# Nanobody variants against a bacterial LSM domain protein

The target is a bacterial LSM domain protein: MKLNQSLEGKNVKITCIDGEVFTGIVSDYIFPDDNEPEGVAAIDIDNCPQKSGESVSFNENEIDDIKIIE

The starting nanobody, numbered sequentially along its chain, is: QVQLQESGGGLVQPGGSLRLSCAASGFNFNIRNMSWVRQAPEKGLEWVSTIDFFDGITYYKDSVKGRFTVSRDNAKNTLYLQMNSLKPEDAAQYYCARLRIRPGSFDEITIALRGQGTQVTVSS

Predicted starting complex, target first:
């Protein structure tokens, strides 16, 4: 799933390629050049109920679908 | 550019108090969980405290509960650690940090970013 910086600040629902679902606020977008050794874009989400108090990091190749939640 | 700058360290007597500050810039501090970690000489980094950005719930290492209070001021992009009843074992370089974890993993939490730190020394 292609990611971009405009996701920062958005409340999202992420479905991973393994079928797990997470929700939260995109707190950071990581450019491919800054995500070694993977070399792909990534996002961190906060306010994730499944991981209270954590910032959860997703590489774009781990994401099946992402939806902005109003 | 993303920056974290810690301050407020110093020398105190056992039982004393210090308040650490961390000025953040270059990222959206208001929507980011923030943490304090520390490192004593010749030891690894040790997690101390985390504050959730959304509900403000605070988390503490057991050995500092009741003595340390983490807080934040989003208007000033600043993270704080109030340290009371300081003990010699609290002496360390203190860093504010952005931490991260993998979604479906049992992997350890990693440090995404930290500042240069501020030294806390407790005289015995």
């Amino acid at each position: 799933m292609k990611l971009n910086q405009s996701l920062e600040g958005k409340n999202v629902k992420i479905t991973c390629i393994d079928g797990e679902v997470f929700t939260g606020i995109v707190s950071d977008y990581i450019f491919p050049d800054d995500n070694e050794p993977e070399g792909v874009a990534a996002i961190d989400i906060d306010n994730c109920p499944q991981k209270s108090g954590e910032s959860v990091s997703f590489n774009e190749n781990e994401i099946d679908d992402i939806k902005i939640i109003e | 550019q993303v920056q974290l700058q810690e301050s407020g360290g110093g020398l105190v007597q056992p039982g004393g108090s210090l308040r650490l500050s961390c000025a953040a810039s270059g990222f959206n501090f208001n929507i980011r969980n923030m943490s304090w970690v520390r490192q004593a000489p010749e030891k690894g980094l040790e997690w101390v405290s985390t504050i959730d950005f959304f509900d403000g719930i605070t988390y503490y290492k057991d050995s500092v509960k009741g003595r340390f209070t983490v807080s934040r001021d989003n208007a000033k992009n600043t993270l704080y650690l109030q340290m009371n009843s300081l003990k010699p074992e609290d002496a360390a370089q203190y860093y504010c940090a952005r931490l991260r974890i993998r979604p479906g993993s049992f992997d350890e939490i990693t440090i995404a970013l930290r500042g240069q730190g501020t030294q806390v020394t407790v005289s015995s």

All structures and outcomes here come from computation, and no affinity has been measured.

## CDR1 and its acidic neighbors

In round 1, the binder edit Arg32→Lys is predicted to diminish binding. Arg32 hydrogen-bonds to the target's Ser27 and forms a salt bridge with its Asp44. Lysine keeps the charge but is shorter and has fewer hydrogen-bond donors, which may matter in this setting. The variant cannot be placed reliably, and the starting design remains the current lead.

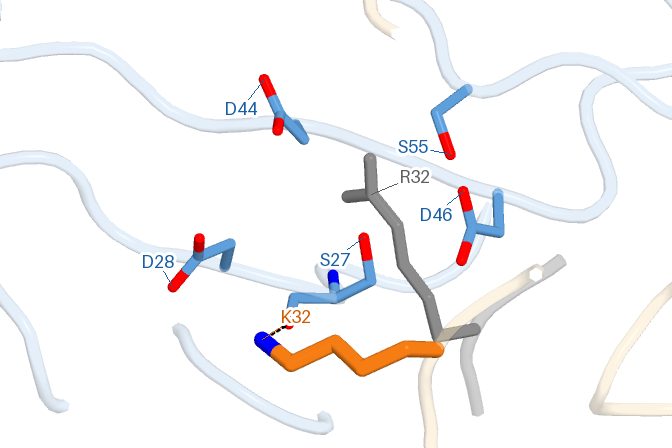
Arg32→Lys, with the old side chain gray, the new one orange, and target residues including Ser27 and Asp44 blue. Dashes in these pictures mark polar contacts in a single prediction; a bond that most other predictions lack is treated as absent in the text.

## CDR2 at the target's Asn47, CDR3 at its Glu62

Round 2 combines Phe54→Tyr with Arg102→Gln, and predicted binding is reduced. Phe54 rests against target Asn47, while Arg102 pairs with target Glu62 and hydrogen-bonds to the backbone of target Ser57. Neutral glutamine cannot keep the salt bridge, but with paired edits and no dependable structure, neither can be singled out.

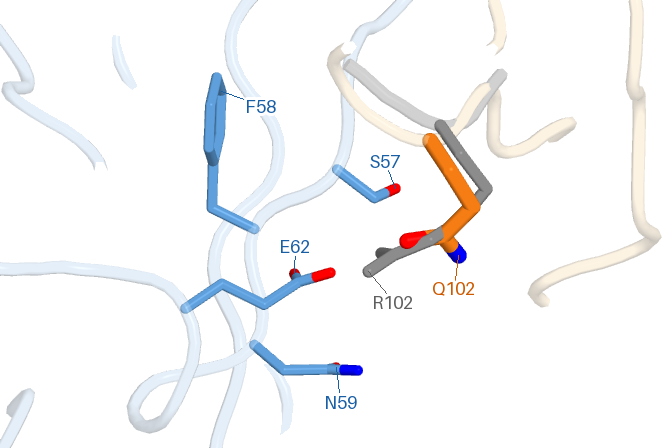
Arg102→Gln beside target Ser57, Phe58, Asn59 and Glu62.

Round 3, Phe54→Thr alone, is disfavored by the calculation. The new contacts are uncertain, but threonine may be too short to cover target Asn47 as the ring does.

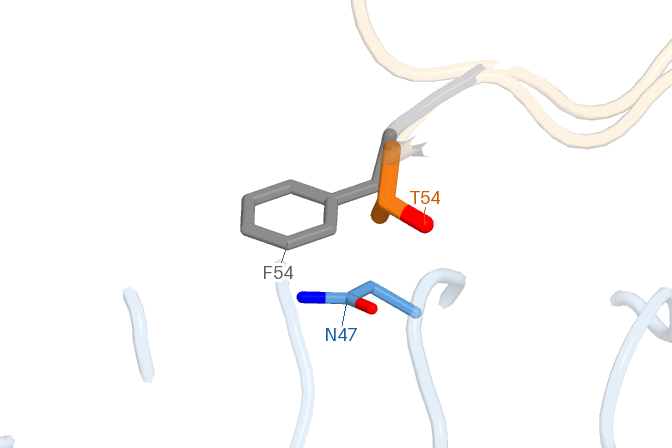
Phe54→Thr, overlaid on the earlier design's pose, with target Asn47.

## Along CDR3

In round 4, Phe106→Glu is predicted to boost binding, and this variant becomes the current lead. Neither side chain touches the target consistently, so the contacts do not explain the gain.

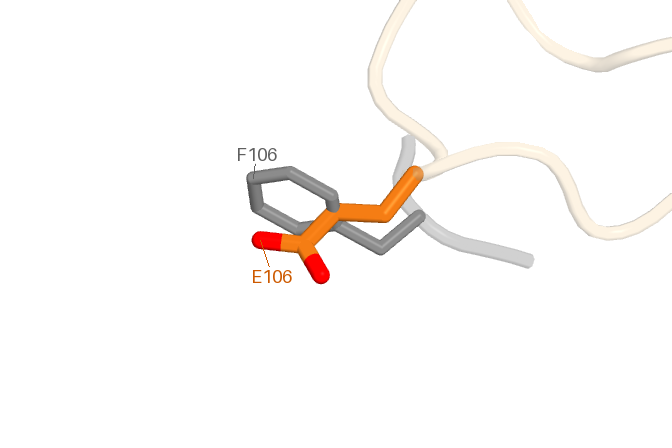
Phe106→Glu, with no target residue near enough to draw.

Round 5 makes Ile101→Phe, which is predicted to destabilize the complex. Ile101 lies against target Glu54 and Val56, and its backbone hydrogen-bonds to the backbones of target Ser55 and Ser57, as neighboring strands do in a sheet. Beta-branched isoleucine suits that geometry, whereas a bulkier ring may crowd it. The variant has no clear placement and is set aside.

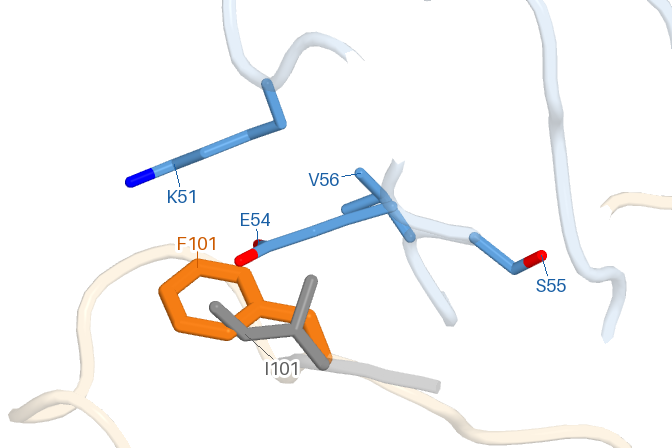
Ile101→Phe among target Lys51, Glu54, Ser55 and Val56.

With Arg98→Asn in round 6, predicted binding is greatly reduced. Arg98 forms a salt bridge with target Asp28, which short, neutral asparagine cannot replace. The new arrangement is unresolved, but the result suggests that this acidic surface needs a long, positive partner.

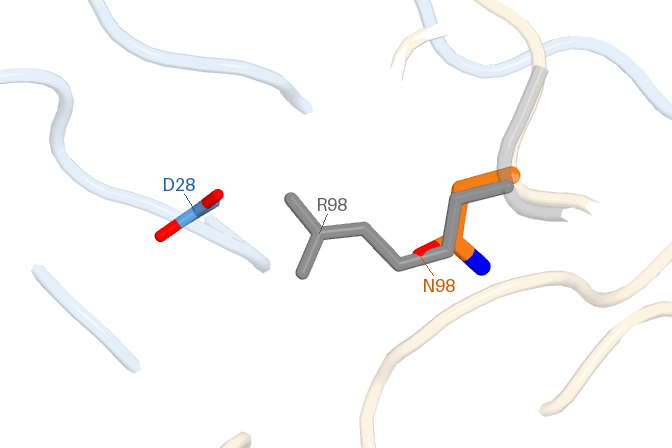
Arg98→Asn near target Asp28.

## Around the target's Gly53 and Glu54

Round 7 pairs Arg32→Lys with Asp52→Ser, and the variant is far less likely to bind, by the model. In the current lead, Arg32 makes a salt bridge with target Asp44, while Asp52 in CDR2 only grazes target Gly53. No trustworthy structure emerges. The drop exceeds that of round 1, but the background has also changed, so serine's share is unclear.

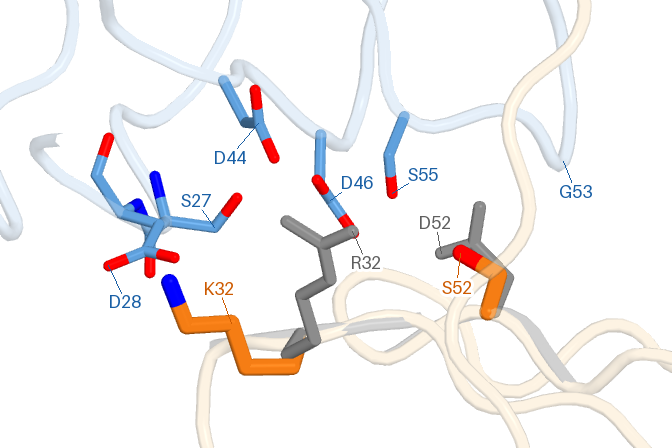
Arg32→Lys and Asp52→Ser, overlaid on the earlier design's pose, with target residues including Asp44 and Gly53.

Round 8, Asp52→Gly with Phe54→Arg, is strongly disfavored by the calculation. The original residues brush target Gly53 and lean on target Asn47, respectively, and their replacements cannot be located with confidence. Glycine could loosen CDR2, or arginine could be a poor substitute for a compact ring.

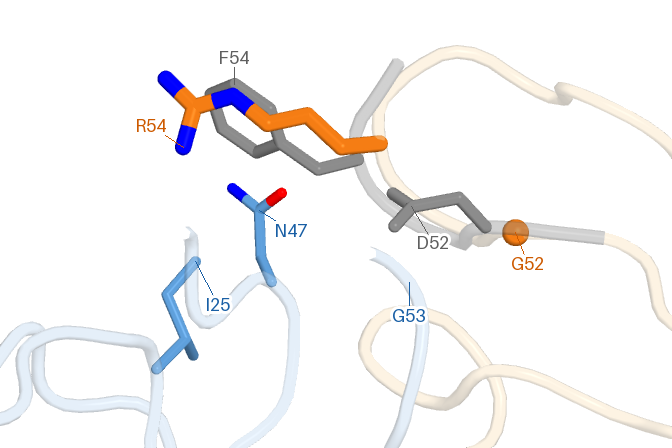
Phe54→Arg and Asp52→Gly near target Ile25, Asn47 and Gly53.

In round 9, Asn33→Tyr and Ile101→Trp are together predicted to diminish binding sharply. Asn33 sits against target Asp46, makes a backbone hydrogen bond with it, and also bonds to the backbone of target Gly53 and Glu54. Ile101 supplies the pairing with the target's strand. Large rings may overfill either site, though the prediction is too uncertain to show how. The round 4 design remains the current lead.

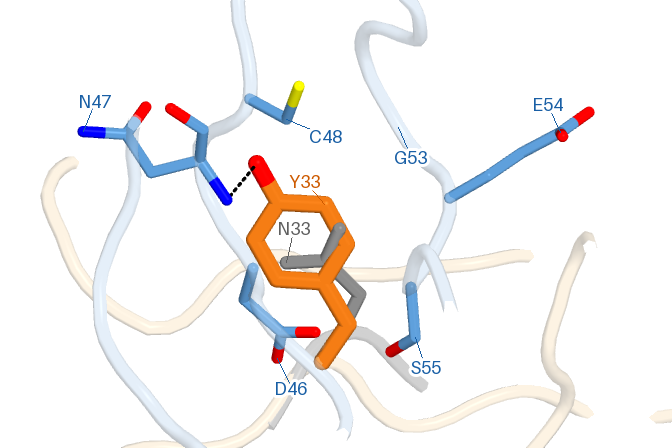
Asn33→Tyr with target residues including Asp46, Gly53 and Glu54.

Round 10 introduces Ile109→Arg in CDR3, and predicted binding is improved. Isoleucine scarcely reaches target Glu54, whereas arginine lies against it and forms a salt bridge, a likely source of the gain. Elsewhere, binder Arg32 gives up its salt bridge to target Asp44, settles against target Ser27 and Asp28, and hydrogen-bonds to the Ser27 backbone. The current lead now carries Glu106 and Arg109.

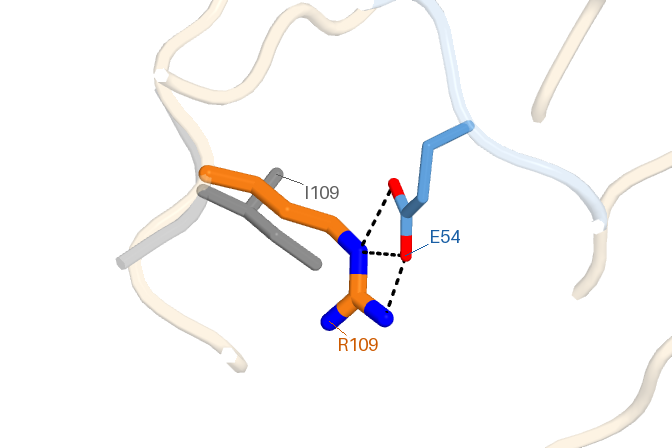
Ile109→Arg beside target Glu54.

## CDR1 and CDR2 across the target's Ser27 and Asn47

Round 11, Phe54→Leu, leaves predicted binding essentially unchanged. Leucine keeps the contact with target Asn47, and binder Asp52 gains a hydrogen bond to that residue. Set beside the threonine result, this suggests that position 54 needs enough bulk to meet Asn47 but need not be aromatic. The edit is not carried forward.

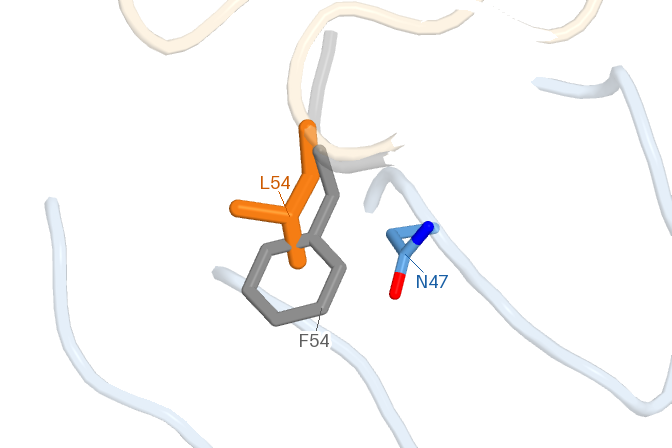
Phe54→Leu beside target Asn47.

In round 12, Phe53→His is predicted to destabilize the complex severely. Phe53 nestles against target Ile25, Asp46 and Asn47, and the histidine variant finds no convincing fit. A smaller, more polar ring probably makes a poorer partner for hydrophobic Ile25.

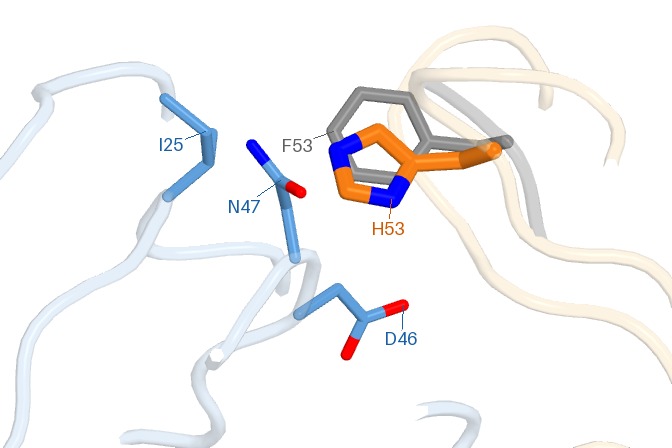
Phe53→His, overlaid on the earlier design's pose, with target Ile25, Asp46 and Asn47.

Round 13 joins Arg32→Lys to Asn33→Tyr, and predicted binding is greatly reduced. In the current lead, Arg32 bonds to the backbone of target Ser27 and forms a salt bridge with target Asp28, while Asn33 engages target Asp46 and Glu54. The variant's contacts cannot be assigned. Both Tyr33 variants fare badly, consistent with crowding, but neither tests that edit alone.

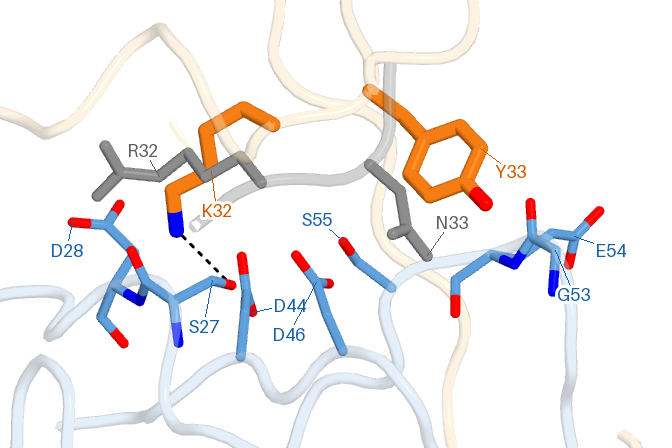
Arg32→Lys and Asn33→Tyr with target residues including Ser27, Asp28, Asp46 and Glu54.

Round 14 joins Arg32→Lys to Phe54→His, and the pair is favored by the calculation. Lys32 keeps the hydrogen bond to the backbone of target Ser27 but loses arginine's packing and its salt bridge to target Asp28. His54 still rests on target Asn47, which gains hydrogen bonds from binder Asp52 and Asp55. This polar network may explain why lysine, present in several disfavored variants, is acceptable here, although neither edit can claim the gain alone. Both enter the current lead.

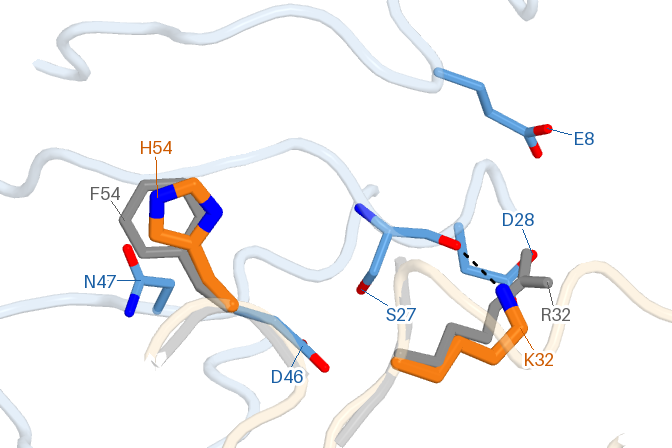
Arg32→Lys and Phe54→His with target residues including Ser27, Asp28 and Asn47.

## CDR3 on the target's strand from Ser55 to Asn59

In round 15, Ile101→Phe with Pro103→Tyr makes the nanobody far less likely to bind, by the model. Ile101 pairs with the strand, while Pro103 tucks against target Phe22, Val56 and Phe58 and makes a backbone hydrogen bond with target Lys51. No reliable complex is predicted. Extra bulk at either position, or the loss of proline's rigidity, could disturb this close fit.

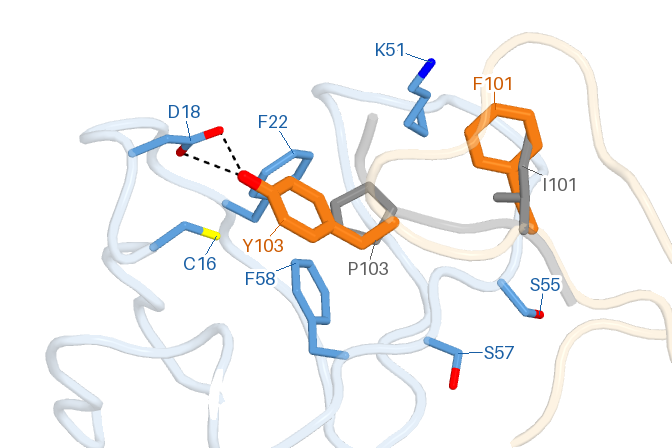
Pro103→Tyr and Ile101→Phe with target residues including Phe22, Lys51 and Phe58.

Round 16 tests Leu99→Ile with Arg100→Leu, and predicted binding is about the same. Position 99 only skims target Ser55 in either form. Leu100 keeps arginine's packing against target Asp44 and Ser57 and adds target Ser55, but the salt bridges to Asp44 from binder positions 100 and 98 disappear. Added packing may offset the lost charge pairing. Neither edit is kept.

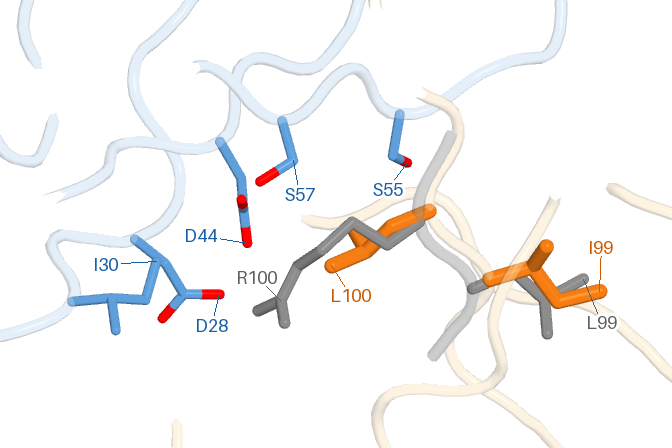
Arg100→Leu and Leu99→Ile with target residues including Asp44, Ser55 and Ser57.

## The whole interface

The best design overall is that of round 14, carrying Arg32→Lys, Phe54→His, Phe106→Glu and Ile109→Arg. Its predicted binding is greatly improved over the start, and its modelled interface is moderately confident.

Its sequence is: QVQLQESGGGLVQPGGSLRLSCAASGFNFNIKNMSWVRQAPEKGLEWVSTIDFHDGITYYKDSVKGRFTVSRDNAKNTLYLQMNSLKPEDAAQYYCARLRIRPGSEDERTIALRGQGTQVTVSS

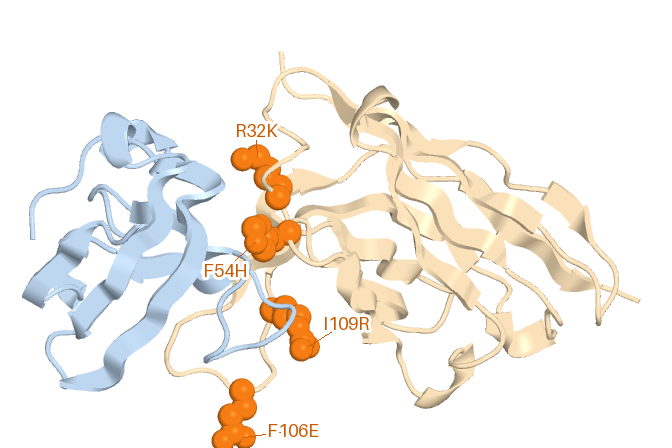
The final complex, with the target pale blue, the binder pale orange, and side chains that differ from the start as orange spheres.

The predictions favor a binder whose CDR3 pairs with the target's strand through compact, nonpolar Ile101 and meets its hydrophobic patch through Pro103. Around that core, they favor long, positive side chains facing the target's acids. In the best design, Arg98 reaches target Asp44 and Asp46, Arg102 reaches target Glu62, and Arg109 reaches target Glu54. The charge at position 100 appears more dispensable, and glutamate is preferred to phenylalanine at 106 without an evident contact.

In CDR1 and CDR2, the predictions favor small, polar Asn33, hydrophobic Phe53, and a side chain at 54 that covers target Asn47, with Asp52 and Asp55 bonding alongside. Lys32 is favored only in company with His54. The calculations argue against Asn98, His53, Thr54 and large aromatic rings at 101. On the weaker evidence of paired edits, they also discourage tyrosine at 33 or 103 and the replacement of Asp52 or Arg102.